# Mutations in an antibody Fv against a NifU-family FeS assembly protein

The target is a bacterial SUF system FeS assembly protein of the NifU family.

Target sequence: MEQQLNELYHPLILEHNQHPRHYEKHPEAGVILDAYNSLCGDKFKLYLDIKEGRVVQASFSGYGCAVSKAATSVLVDKIQGKTLEEVKILLGDYFAATKTEHKLAIDIDPDLLAFAAAKKFPGRLKCAVLSWEAMEEYLQRR

Starting Fv, with each chain numbered sequentially: VH: QITLKESGPTLVKPTQTLTLTCTVSGFSLTEYDVHWIRQPPGKALEWLGVIWRNSKAYYNAAFMSRLTITKDNSKNQVVLTMNNMDPVDTATYYCAREDDVIIYFDYWGQGTLVTVSS VL: DIQMTQSPSSLSASVGDRVTITCKASQDILYNLAWYQQKPGKAPKLLIYDASKRHTGVPDRFSGSGYGTDFTFTISSLQPEDIATYFCQQNNQYPITFGQGTKLEIK

Co-folded model of the target and the binder:
Amino acid sequence: MEQQLNELYHPLILEHNQHPRHYEKHPEAGVILDAYNSLCGDKFKLYLDIKEGRVVQASFSGYGCAVSKAATSVLVDKIQGKTLEEVKILLGDYFAATKTEHKLAIDIDPDLLAFAAAKKFPGRLKCAVLSWEAMEEYLQRR
Amino acid sequence: QITLKESGPTLVKPTQTLTLTCTVSGFSLTEYDVHWIRQPPGKALEWLGVIWRNSKAYYNAAFMSRLTITKDNSKNQVVLTMNNMDPVDTATYYCAREDDVIIYFDYWGQGTLVTVSS
Amino acid sequence: DIQMTQSPSSLSASVGDRVTITCKASQDILYNLAWYQQKPGKAPKLLIYDASKRHTGVPDRFSGSGYGTDFTFTISSLQPEDIATYFCQQNNQYPITFGQGTKLEIK
């Protein structure tokens, strides 16, 4: 099992699964987003405080597979303190890394590239993008 | 007041299908997830599965081949169907609400004992 | 699946005693653990969530601690109404699993 994880997953994914960032409930958050995927049994909440177009606090709670937990951990960690415009750029970079097949500009954050292999495995792409798509959907509806 | 109540047969013969209904009050099935959990006499609780507020279900792999959970949001009902019952399935069956904030079971039904015997 | 193992399986103590029950997870569950009280013929009642937080209305004598795989539930001063079976539960991942329970009796 652990050898298969090393073949399928970047070391960053393993680290974020074992030590998730900002992994705590924040029920008083101004924005709470649900991210559910029944194929893997993933169920996460994102807690966001946004002031004057800036994410001043982001955290998450819930449970799911290693890939979905790690992807959510990376999301909440990377958006701390960012403006919503910076978050939109981050989302674009992530979806370029996880959803496209052609070669990308070399400047994509390596932490996002850690999830690029997920598109090669059935069902793993949904795990990798679940929480990031919830964030994208929120920004589109604003 | 938040309540959950299990109803259905209390005696089932081996090989028959069990159908239990959980009727909820005081909260919406579009806002909370509801789980089914059973407790064999004198033994640990066993989680069977969940139906999420979005009407998708997820099952314990040990039961998934014979277990279906459905719901009707307008009737405030969650339905457990378990095929091919066996005497080892004798247990008290509970439905329980998962609290949206703390994400643990804050309200349980009283439970219904289902005995499987000839 | 994550196996939850409780210790001891039964316990007898006097009113006023400090009672400690342990729960061990077969793999790292972070803080994703709850403790329930179950009286005979009744559904479980949530006492502690996220390893250490008391649920609303739960008396201060009930507490929990731990992280990772080893968790402790404590009743600081046992009361007569605390006669029950106590269970731990993990929700780190599906399937949700429970400890086998600790039956607590008053001497």
């Amino acid at each position: 099992m652990e050898q298969q994880l090393n073949e399928l997953y970047h070391p960053l994914i393993l680290e974020h699964n074992q030590h998730p960032r900002h992994y705590e409930k924040h029920p008083e958050a101004g924005v709470i987003l649900d991210a559910y995927n029944s194929l893997c049994g993933d169920k996460f909440k994102l807690y966001l405080d946004i002031k004057e177009g800036r994410v001043v606090q982001a955290s998450f709670s819930g449970y799911g597979c290693a890939v979905s937990k790690a992807a959510t951990s990376v999301l909440v960690d990377k958006i701390q303190g960012k403006t919503l415009e910076e978050v939109k750029i981050l989302l674009g970079d992530y979806f370029a890394a996880t959803k496209t097949e052609h070669k990308l500009a070399i400047d994509i954050d390596p932490d996002l590239l850690a999830f690029a292999a997920a598109k090669k495995f059935p069902g793993r792409l949904k795990c990798a993008v679940l929480s990031w798509e919830a964030m994208e959907e929120y920004l589109q509806r604003r | 007041q938040i309540t959950l109540k299990e109803s259905g047969p209390t005696l089932v013969k081996p090989t028959q299908t069990l159908t239990l209904t959980c009727t909820v009050s005081g909260f919406s099935l579009t806002e909370y997830d509801v789980h089914w959990i059973r407790q064999p006499p004198g033994k640990a609780l066993e989680w069977l599965g969940v139906i999420w507020r979005n009407s998708k279900a997820y099952y314990n792999a040990a039961f998934m081949s014979r277990l279906t959970i459905t719901k009707d949001n307008s009737k405030n009902q969650v339905v457990l169907t378990m095929n091919n019952m066996d005497p080892v399935d004798t247990a008290t069956y509970y439905c329980a609400r998962e609290d949206d904030v703390i994400i643990y079971f804050d309200y349980w039904g009283q439970g219904t004992l289902v005995t499987v015997s000839s | 699946d994550i196996q939850m193992t409780q210790s001891p399986s039964s316990l007898s103590a006097s009113v006023g005693d400090r009672v400690t029950i342990t729960c061990k997870a077969s793999q790292d569950i972070l803080y994703n653990l709850a403790w329930y009280q179950q009286k005979p013929g009744k559904a479980p009642k949530l006492l502690i969530y996220d390893a250490s937080k008391r649920h609303t209305g739960v008396p201060d004598r009930f507490s929990g601690s731990g992280y990772g795989t080893d968790f402790t539930f404590t009743i600081s001063s046992l009361q007569p109404e605390d006669i029950a079976t106590y269970f731990c539960q993990q929700n780190n991942q599906y399937p949700i699993t429970f400890g086998q329970g600790t039956k607590l009796e008053i001497k």

All structures and binding effects described here are computed, not measured.

## Trial 1: heavy I103D + light D28N + light Y31W

With heavy I103D + light D28N + light Y31W, the predicted affinity of the binder for the target rises. In CDR-H3, heavy Ile103 rests against target Lys25 and Tyr63, whereas Asp103 forms a salt bridge with that lysine. In CDR-L1, light Asp28 only grazes target Gln18, but the neutral amide of Asn28 hydrogen-bonds to both its side chain and its backbone. Light Trp31 lies against target Tyr23 and Lys25, giving up the hydrogen bond that Tyr31 makes to the Tyr23 backbone.

The CDR-H3 backbone also gains hydrogen bonds to target Lys25 and Lys45. The new polar contacts may explain the gain, although no single mutation can take the credit. This variant becomes the baseline.

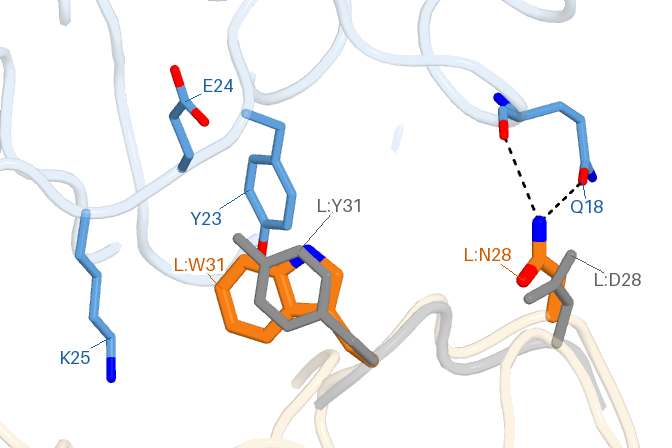
Light Y31W and light D28N beside target Gln18, Tyr23, Glu24 and Lys25, with old side chains gray, new ones orange and target residues blue. Only one of the repeated predictions is pictured each time, with dashes for its possible hydrogen bonds; the text goes by what most predictions agree on, which may be fewer bonds.

## Trial 2: light D50I

Modelling of light D50I against the target places it far below the baseline. Light Asp50, in CDR-L2, forms a salt bridge with target Lys25, which isoleucine hardly reaches. Light Trp31 also loses contact with this lysine, and light Asn28 loses its bond to the backbone of target Gln18. A hydrocarbon side chain cannot compensate the lysine's positive charge, which probably accounts for much of the penalty. Asp50 stays.

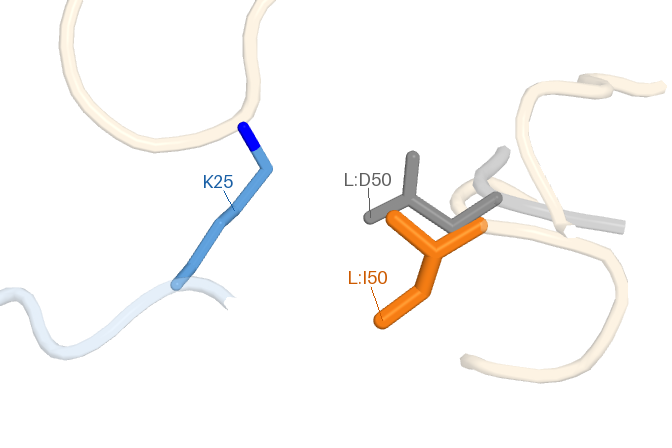
Light D50I beside target Lys25.

## Trial 3: heavy R53K + light N92M

In predicted binding, the heavy R53K + light N92M variant is essentially unchanged. In CDR-H2, lysine preserves the salt bridge from heavy Arg53 to target Asp34. It loses the hydrogen bond and packing with target Tyr36, but also avoids a close approach to the positive charge of target Lys45. In CDR-L3, light Met92 replaces a hydrogen bond to target Lys69 with packing, while heavy Asp103 picks up a salt bridge to target Lys45. These gains and losses may cancel, and neither mutation is kept.

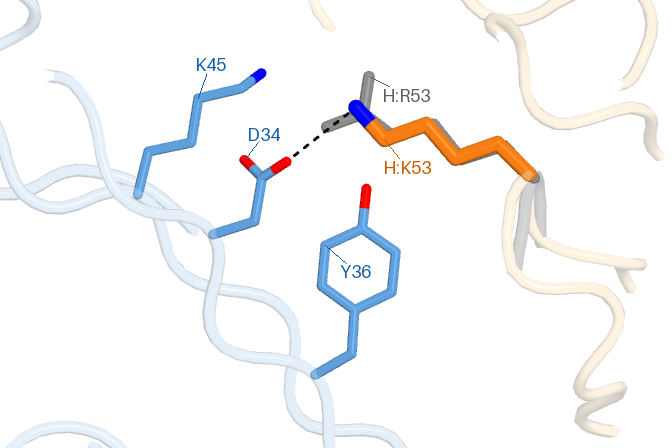
Heavy R53K with target Asp34, Tyr36 and Lys45.

## Trial 4: light W31Y

With light W31Y, the computed affinity rises. Restoring tyrosine to this CDR-L1 position sacrifices the tryptophan's contact with target Lys25, keeps the packing against target Tyr23 and recovers the hydrogen bond to its backbone. A well-placed hydroxyl appears to be worth more here than a larger ring.

The reversion also implies that the gain in trial 1 comes from heavy I103D, light D28N or both. The new baseline carries those two mutations with light Tyr31.

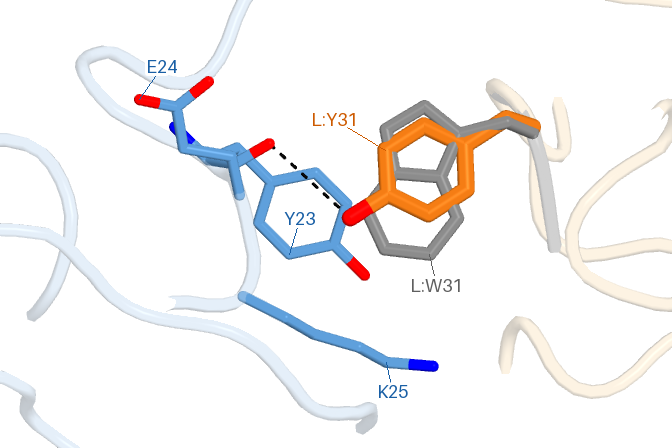
Light W31Y with target Tyr23, Glu24 and Lys25.

## Trial 5: heavy R53Q

The prediction for heavy R53Q places it about level with the baseline. Glutamine retains the hydrogen bond to target Tyr36 but loses the salt bridge to target Asp34, and the backbone of heavy Asp100 releases target Lys45. Removing the positive charge also removes a likely repulsion from that lysine. Sitting near both an acid and a base, heavy Arg53 may draw little net benefit from its charge. The baseline keeps arginine.

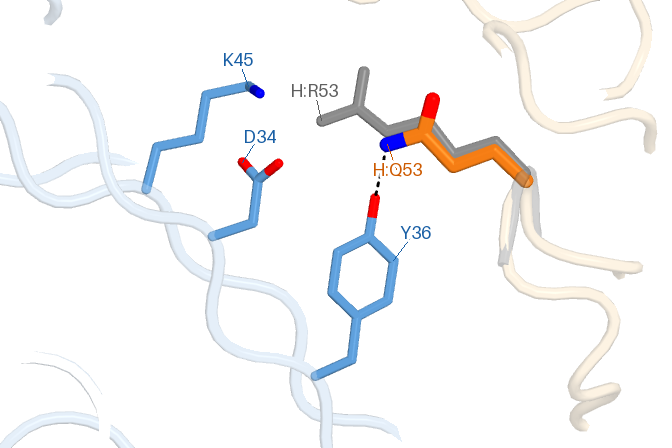
Heavy R53Q near target Asp34, Tyr36 and Lys45.

## Trial 6: light L30Y

Binding of the light L30Y variant is predicted to be impaired. Like leucine, tyrosine at this CDR-L1 position lies against target Pro20 and Tyr23, and it adds a hydrogen bond to the backbone of target Asn17. Heavy Asp103 also gains a salt bridge to target Lys45.

However, light Asn28 and Tyr31 lose their bonds to the target backbone at Gln18 and Tyr23. The bulkier ring seems to make its own contact at its neighbours' expense, and Leu30 is retained.

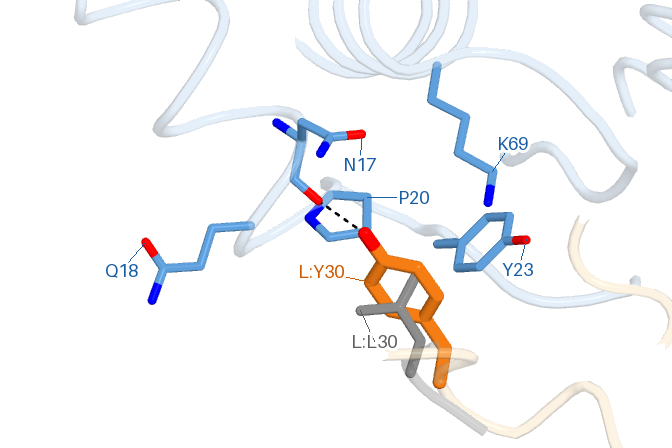
Light L30Y among target Asn17, Gln18, Pro20, Tyr23 and Lys69.

## Trial 7: light N91G

With light N91G, the modelled affinity stays about where it was. Light Asn91, in CDR-L3, leans on target Tyr63, and glycine leaves little of that contact. In exchange, heavy Glu98 and light Ile96 close against the same ring, and light Asn92 forms a backbone-to-backbone hydrogen bond with target Gly64. The surroundings apparently compensate for the missing side chain. The mutation is not carried forward.

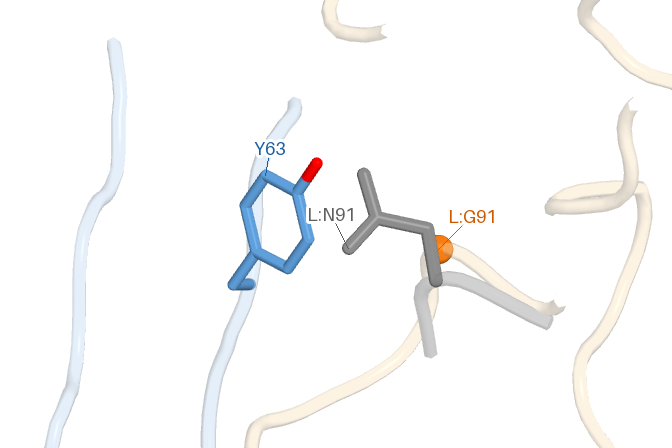
Light N91G beside target Tyr63.

## Trial 8: heavy D100L + light L30I + light D50E

Computation places heavy D100L + light L30I + light D50E below the baseline. In CDR-H3, heavy Leu100 keeps a backbone hydrogen bond to target Lys45 but cannot reproduce the aspartate's salt bridge. Both light mutations are conservative: Ile30 still meets target Pro20 and Tyr23, and Glu50 still pairs with target Lys25. The backbone of heavy Ile102, however, loses its hydrogen bond to that lysine.

The cost could lie in the missing charge pair or in the altered branching and reach of the light side chains. All three mutations are set aside.

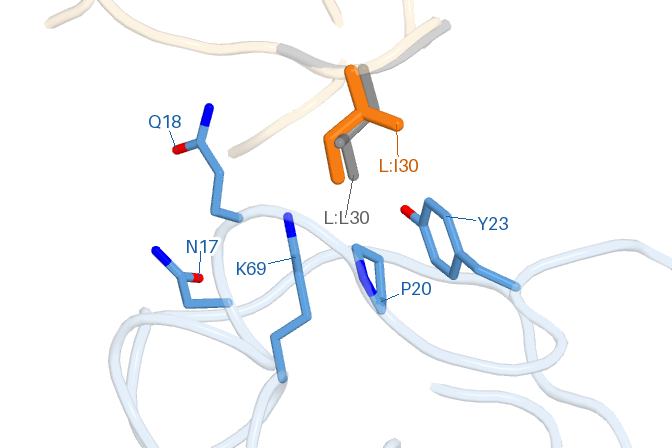
Light L30I among target Asn17, Gln18, Pro20, Tyr23 and Lys69.

## Trial 9: light I96F

In predicted binding, the light I96F variant is improved. Light Ile96, in CDR-L3, has no consistent contact with the target, whereas phenylalanine reaches target Tyr63. Heavy Glu98 also settles against this tyrosine, while light Asn91 loses its packing there and heavy Asp100 loses its backbone bond to target Lys45.

The larger aromatic side chain probably fills space beside the tyrosine ring that isoleucine leaves open. Light Phe96 joins the baseline.

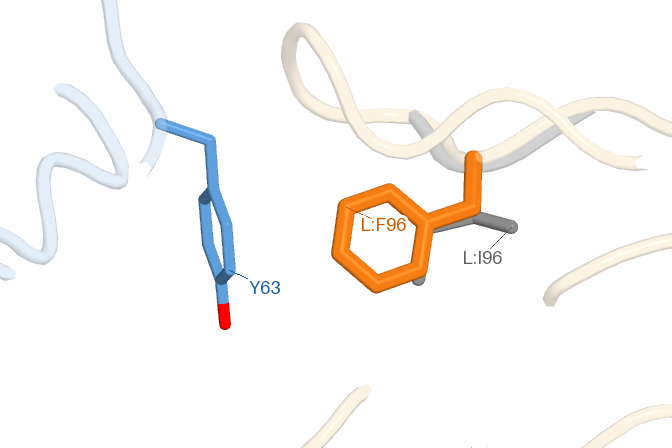
Light I96F beside target Tyr63.

## Trial 10: heavy Y58D + light N92V + light F96V

With heavy Y58D + light N92V + light F96V, the expected affinity falls sharply. In the baseline, heavy Tyr58 of CDR-H2 covers target loop residues Ser38, Cys40 and Gly41, light Asn92 hydrogen-bonds to target Lys69, and light Phe96 meets target Tyr63.

The variant cannot be placed reliably on the target, so its contacts are unknown. Removing two aromatic surfaces and a hydrogen-bonding amide is a plausible cause, but their shares cannot be separated. The baseline stands.

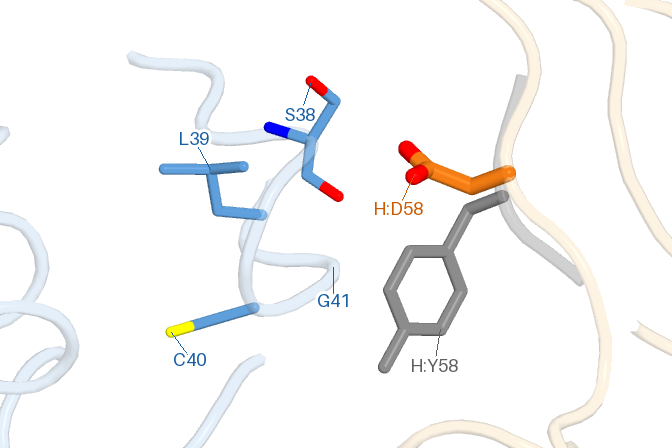
Heavy Y58D, with the variant laid onto the baseline pose, near target Ser38, Leu39, Cys40 and Gly41.

## Trial 11: heavy D100N

Modelling of heavy D100N places it roughly level with the baseline. The salt bridge from heavy Asp100 to target Lys45 gives way to a hydrogen bond from the Asn100 backbone. Heavy Asp103 switches its salt bridge from target Lys25 to Lys45, and heavy Arg53 no longer sits close to the latter's charge. A second acid in the loop thus seems able to cover for the first. Asp100 remains in the baseline.

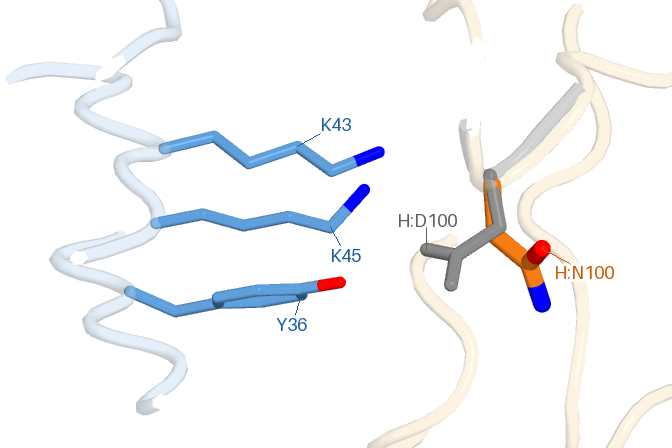
Heavy D100N with target Tyr36, Lys43 and Lys45.

## Trial 12: light N28F

Computed binding of the light N28F variant is about unchanged. Light Asn28 hydrogen-bonds to the side chain and backbone of target Gln18, while phenylalanine simply lies against this helical residue. Polar and nonpolar contacts appear to be of similar value here, perhaps because the hydrogen bonds must compete with water. Asn28 is kept.

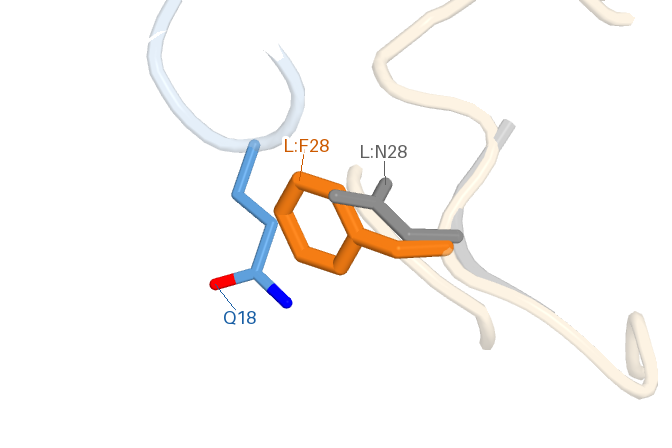
Light N28F beside target Gln18.

## Trial 13: heavy E98M + heavy V101W + light N32Q

With heavy E98M + heavy V101W + light N32Q, the predicted affinity drops steeply. In CDR-H3, heavy Met98 still touches target Tyr63 but lacks the glutamate's hydrogen bond to it and its salt bridge to target Lys43. Heavy Trp101 extends the valine's contact with target Pro27 to Ile32 and Lys45, and its backbone bonds to target Lys25. In CDR-L1, light Gln32 keeps the asparagine's contacts with target Tyr23 and adds a bond to the backbone of target Gly62.

Elsewhere, heavy Asp33 and Asp103 lose their salt bridges to target Lys43 and Lys25, respectively, and heavy Tyr58 leaves target Ser38. Heavy Asp100 gains hydrogen bonds to target Tyr36 and Lys43 but approaches the like charge of target Asp34. Stripping Lys43 of both acidic partners may outweigh all the added contacts, though no mutation is tested alone. None is kept.

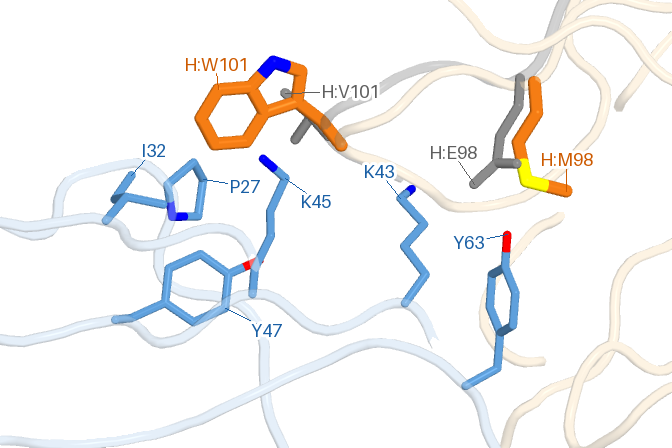
Heavy V101W and heavy E98M with target Pro27, Ile32, Lys43, Lys45, Tyr47 and Tyr63.

## Trial 14: heavy V101A + light L30R + light D50T

The prediction for heavy V101A + light L30R + light D50T places it far below the baseline. No trustworthy arrangement of the complex emerges, so only the old contacts offer clues. Alanine shortens the side chain that meets target Pro27, arginine puts a charge where leucine covers target Pro20 and Tyr23, and threonine removes an acid paired with target Lys25. That last loss echoes trial 2, but the others may contribute. The baseline is retained.

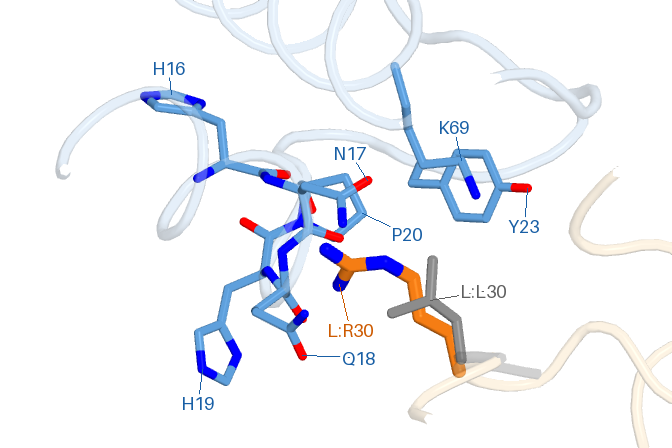
Light L30R, with the variant laid onto the baseline pose, near target His16, Asn17, Gln18, His19, Pro20, Tyr23 and Lys69.

## Trial 15: heavy D103M + light Y94L

Binding of the heavy D103M + light Y94L variant is predicted to be improved. Heavy Met103 gives up the salt bridge to target Lys25 and lies along target Lys43, Ser61 and Gly62. In CDR-L3, light Leu94 preserves the tyrosine's packing against target Gly41 and Tyr63 but not its hydrogen bond to Tyr63. Heavy Trp52 now bonds to that tyrosine and also contacts target Asp42, while heavy Asp100 comes close to the like charge of target Asp34.

Flexible methionine may fit the strand surface well, and the lost polar contacts may cost little because light Asp50 and heavy Trp52 serve the same partners. Both mutations enter the baseline, their separate effects unresolved.

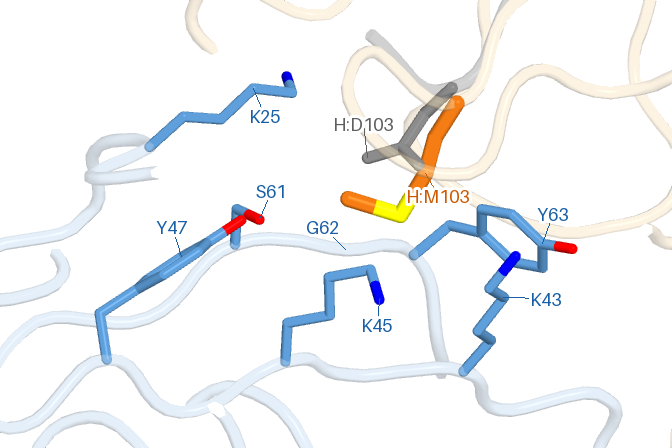
Heavy D103M with target Lys25, Lys43, Lys45, Tyr47, Ser61, Gly62 and Tyr63.

## Trial 16: heavy M103R + light Y31G + light F96Y

With heavy M103R + light Y31G + light F96Y, the modelled affinity falls a long way. Heavy Arg103 touches target Gly62 and bonds to its backbone, but loses the methionine's other packing and brings a positive charge near target Lys25. Light Gly31 abandons the packing and hydrogen bond at target Tyr23. Light Tyr96 still meets target Tyr63, yet heavy Glu98 loses its contacts with both Tyr63 and Lys43 of the target.

Repulsion, a missing ring and the disengaged glutamate could each contribute. The variant is discarded.

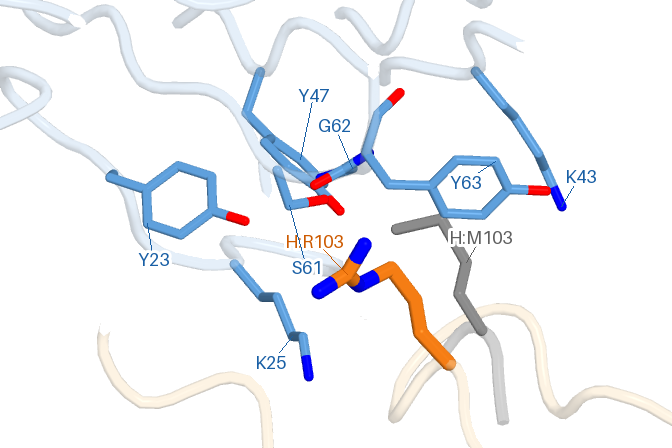
Heavy M103R with target Tyr23, Lys25, Lys43, Tyr47, Ser61, Gly62 and Tyr63.

## Trial 17: light N28H

Computation places light N28H about level with the baseline. Histidine only brushes target Gln18, losing the asparagine's hydrogen bonds, while heavy Met103 gains contact with target Lys45. Together with trial 12, this suggests that the bonds to Gln18 are dispensable. Light Asn28 stays.

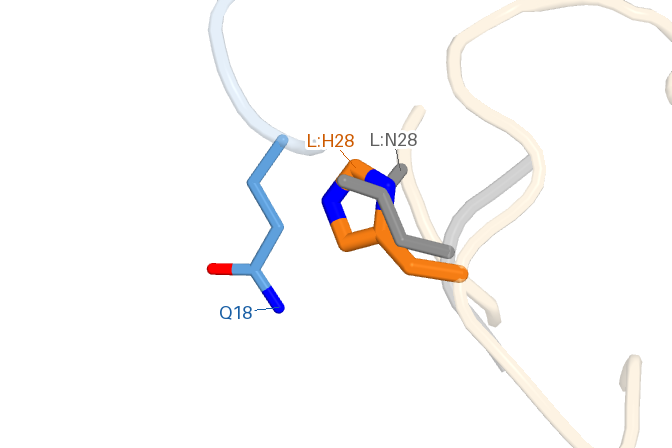
Light N28H beside target Gln18.

## Heavy I103M + light D28N + light Y94L + light I96F

The best design of the series is the baseline set in trial 15, which differs from the start by these four mutations. It is predicted to bind far better than the starting Fv, and its interface is modelled with confidence.

Final sequence: VH: QITLKESGPTLVKPTQTLTLTCTVSGFSLTEYDVHWIRQPPGKALEWLGVIWRNSKAYYNAAFMSRLTITKDNSKNQVVLTMNNMDPVDTATYYCAREDDVIMYFDYWGQGTLVTVSS VL: DIQMTQSPSSLSASVGDRVTITCKASQNILYNLAWYQQKPGKAPKLLIYDASKRHTGVPDRFSGSGYGTDFTFTISSLQPEDIATYFCQQNNQLPFTFGQGTKLEIK

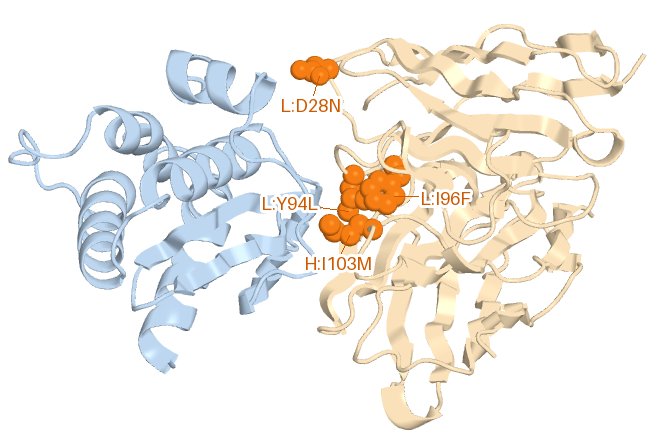
The whole final complex, with the target pale blue, the binder pale orange and side chains that differ from the start as orange spheres.

## What the predictions favor against this target

The predictions favor acids facing the target's lysines. The clearest case is light Asp50 at target Lys25, while heavy Asp33 and Glu98 at target Lys43 have support only from combined mutations. Not every salt bridge is needed: heavy position 100 tolerates asparagine when Asp103 is nearby, and the best design has an uncharged methionine at heavy 103.

Around these charges, the preference is for closely fitted aromatic and aliphatic side chains. Target Tyr63 is best served by light Phe96, accompanied by light Leu94 and heavy Trp52. Target Tyr23 suits light Leu30 and the ring and hydroxyl of light Tyr31. Heavy Trp52 and Tyr58 cover the target loop around Gly41, although neither is tested alone. Light positions 28 and 91 and heavy position 53 tolerate the alternatives tried against light Asn28, light Asn91 and heavy Arg53.

The predictions argue against removing the acid at light 50, placing tyrosine at light 30 or enlarging light 31 to tryptophan. Less directly, they disfavor leaving target Lys43 unpaired, bringing positive charge near target Lys25 and stripping aromatic rings from the interface. Added bulk appears to help where it reaches an unfilled surface, and to hurt where it costs the hydrogen bond to the backbone of target Tyr23.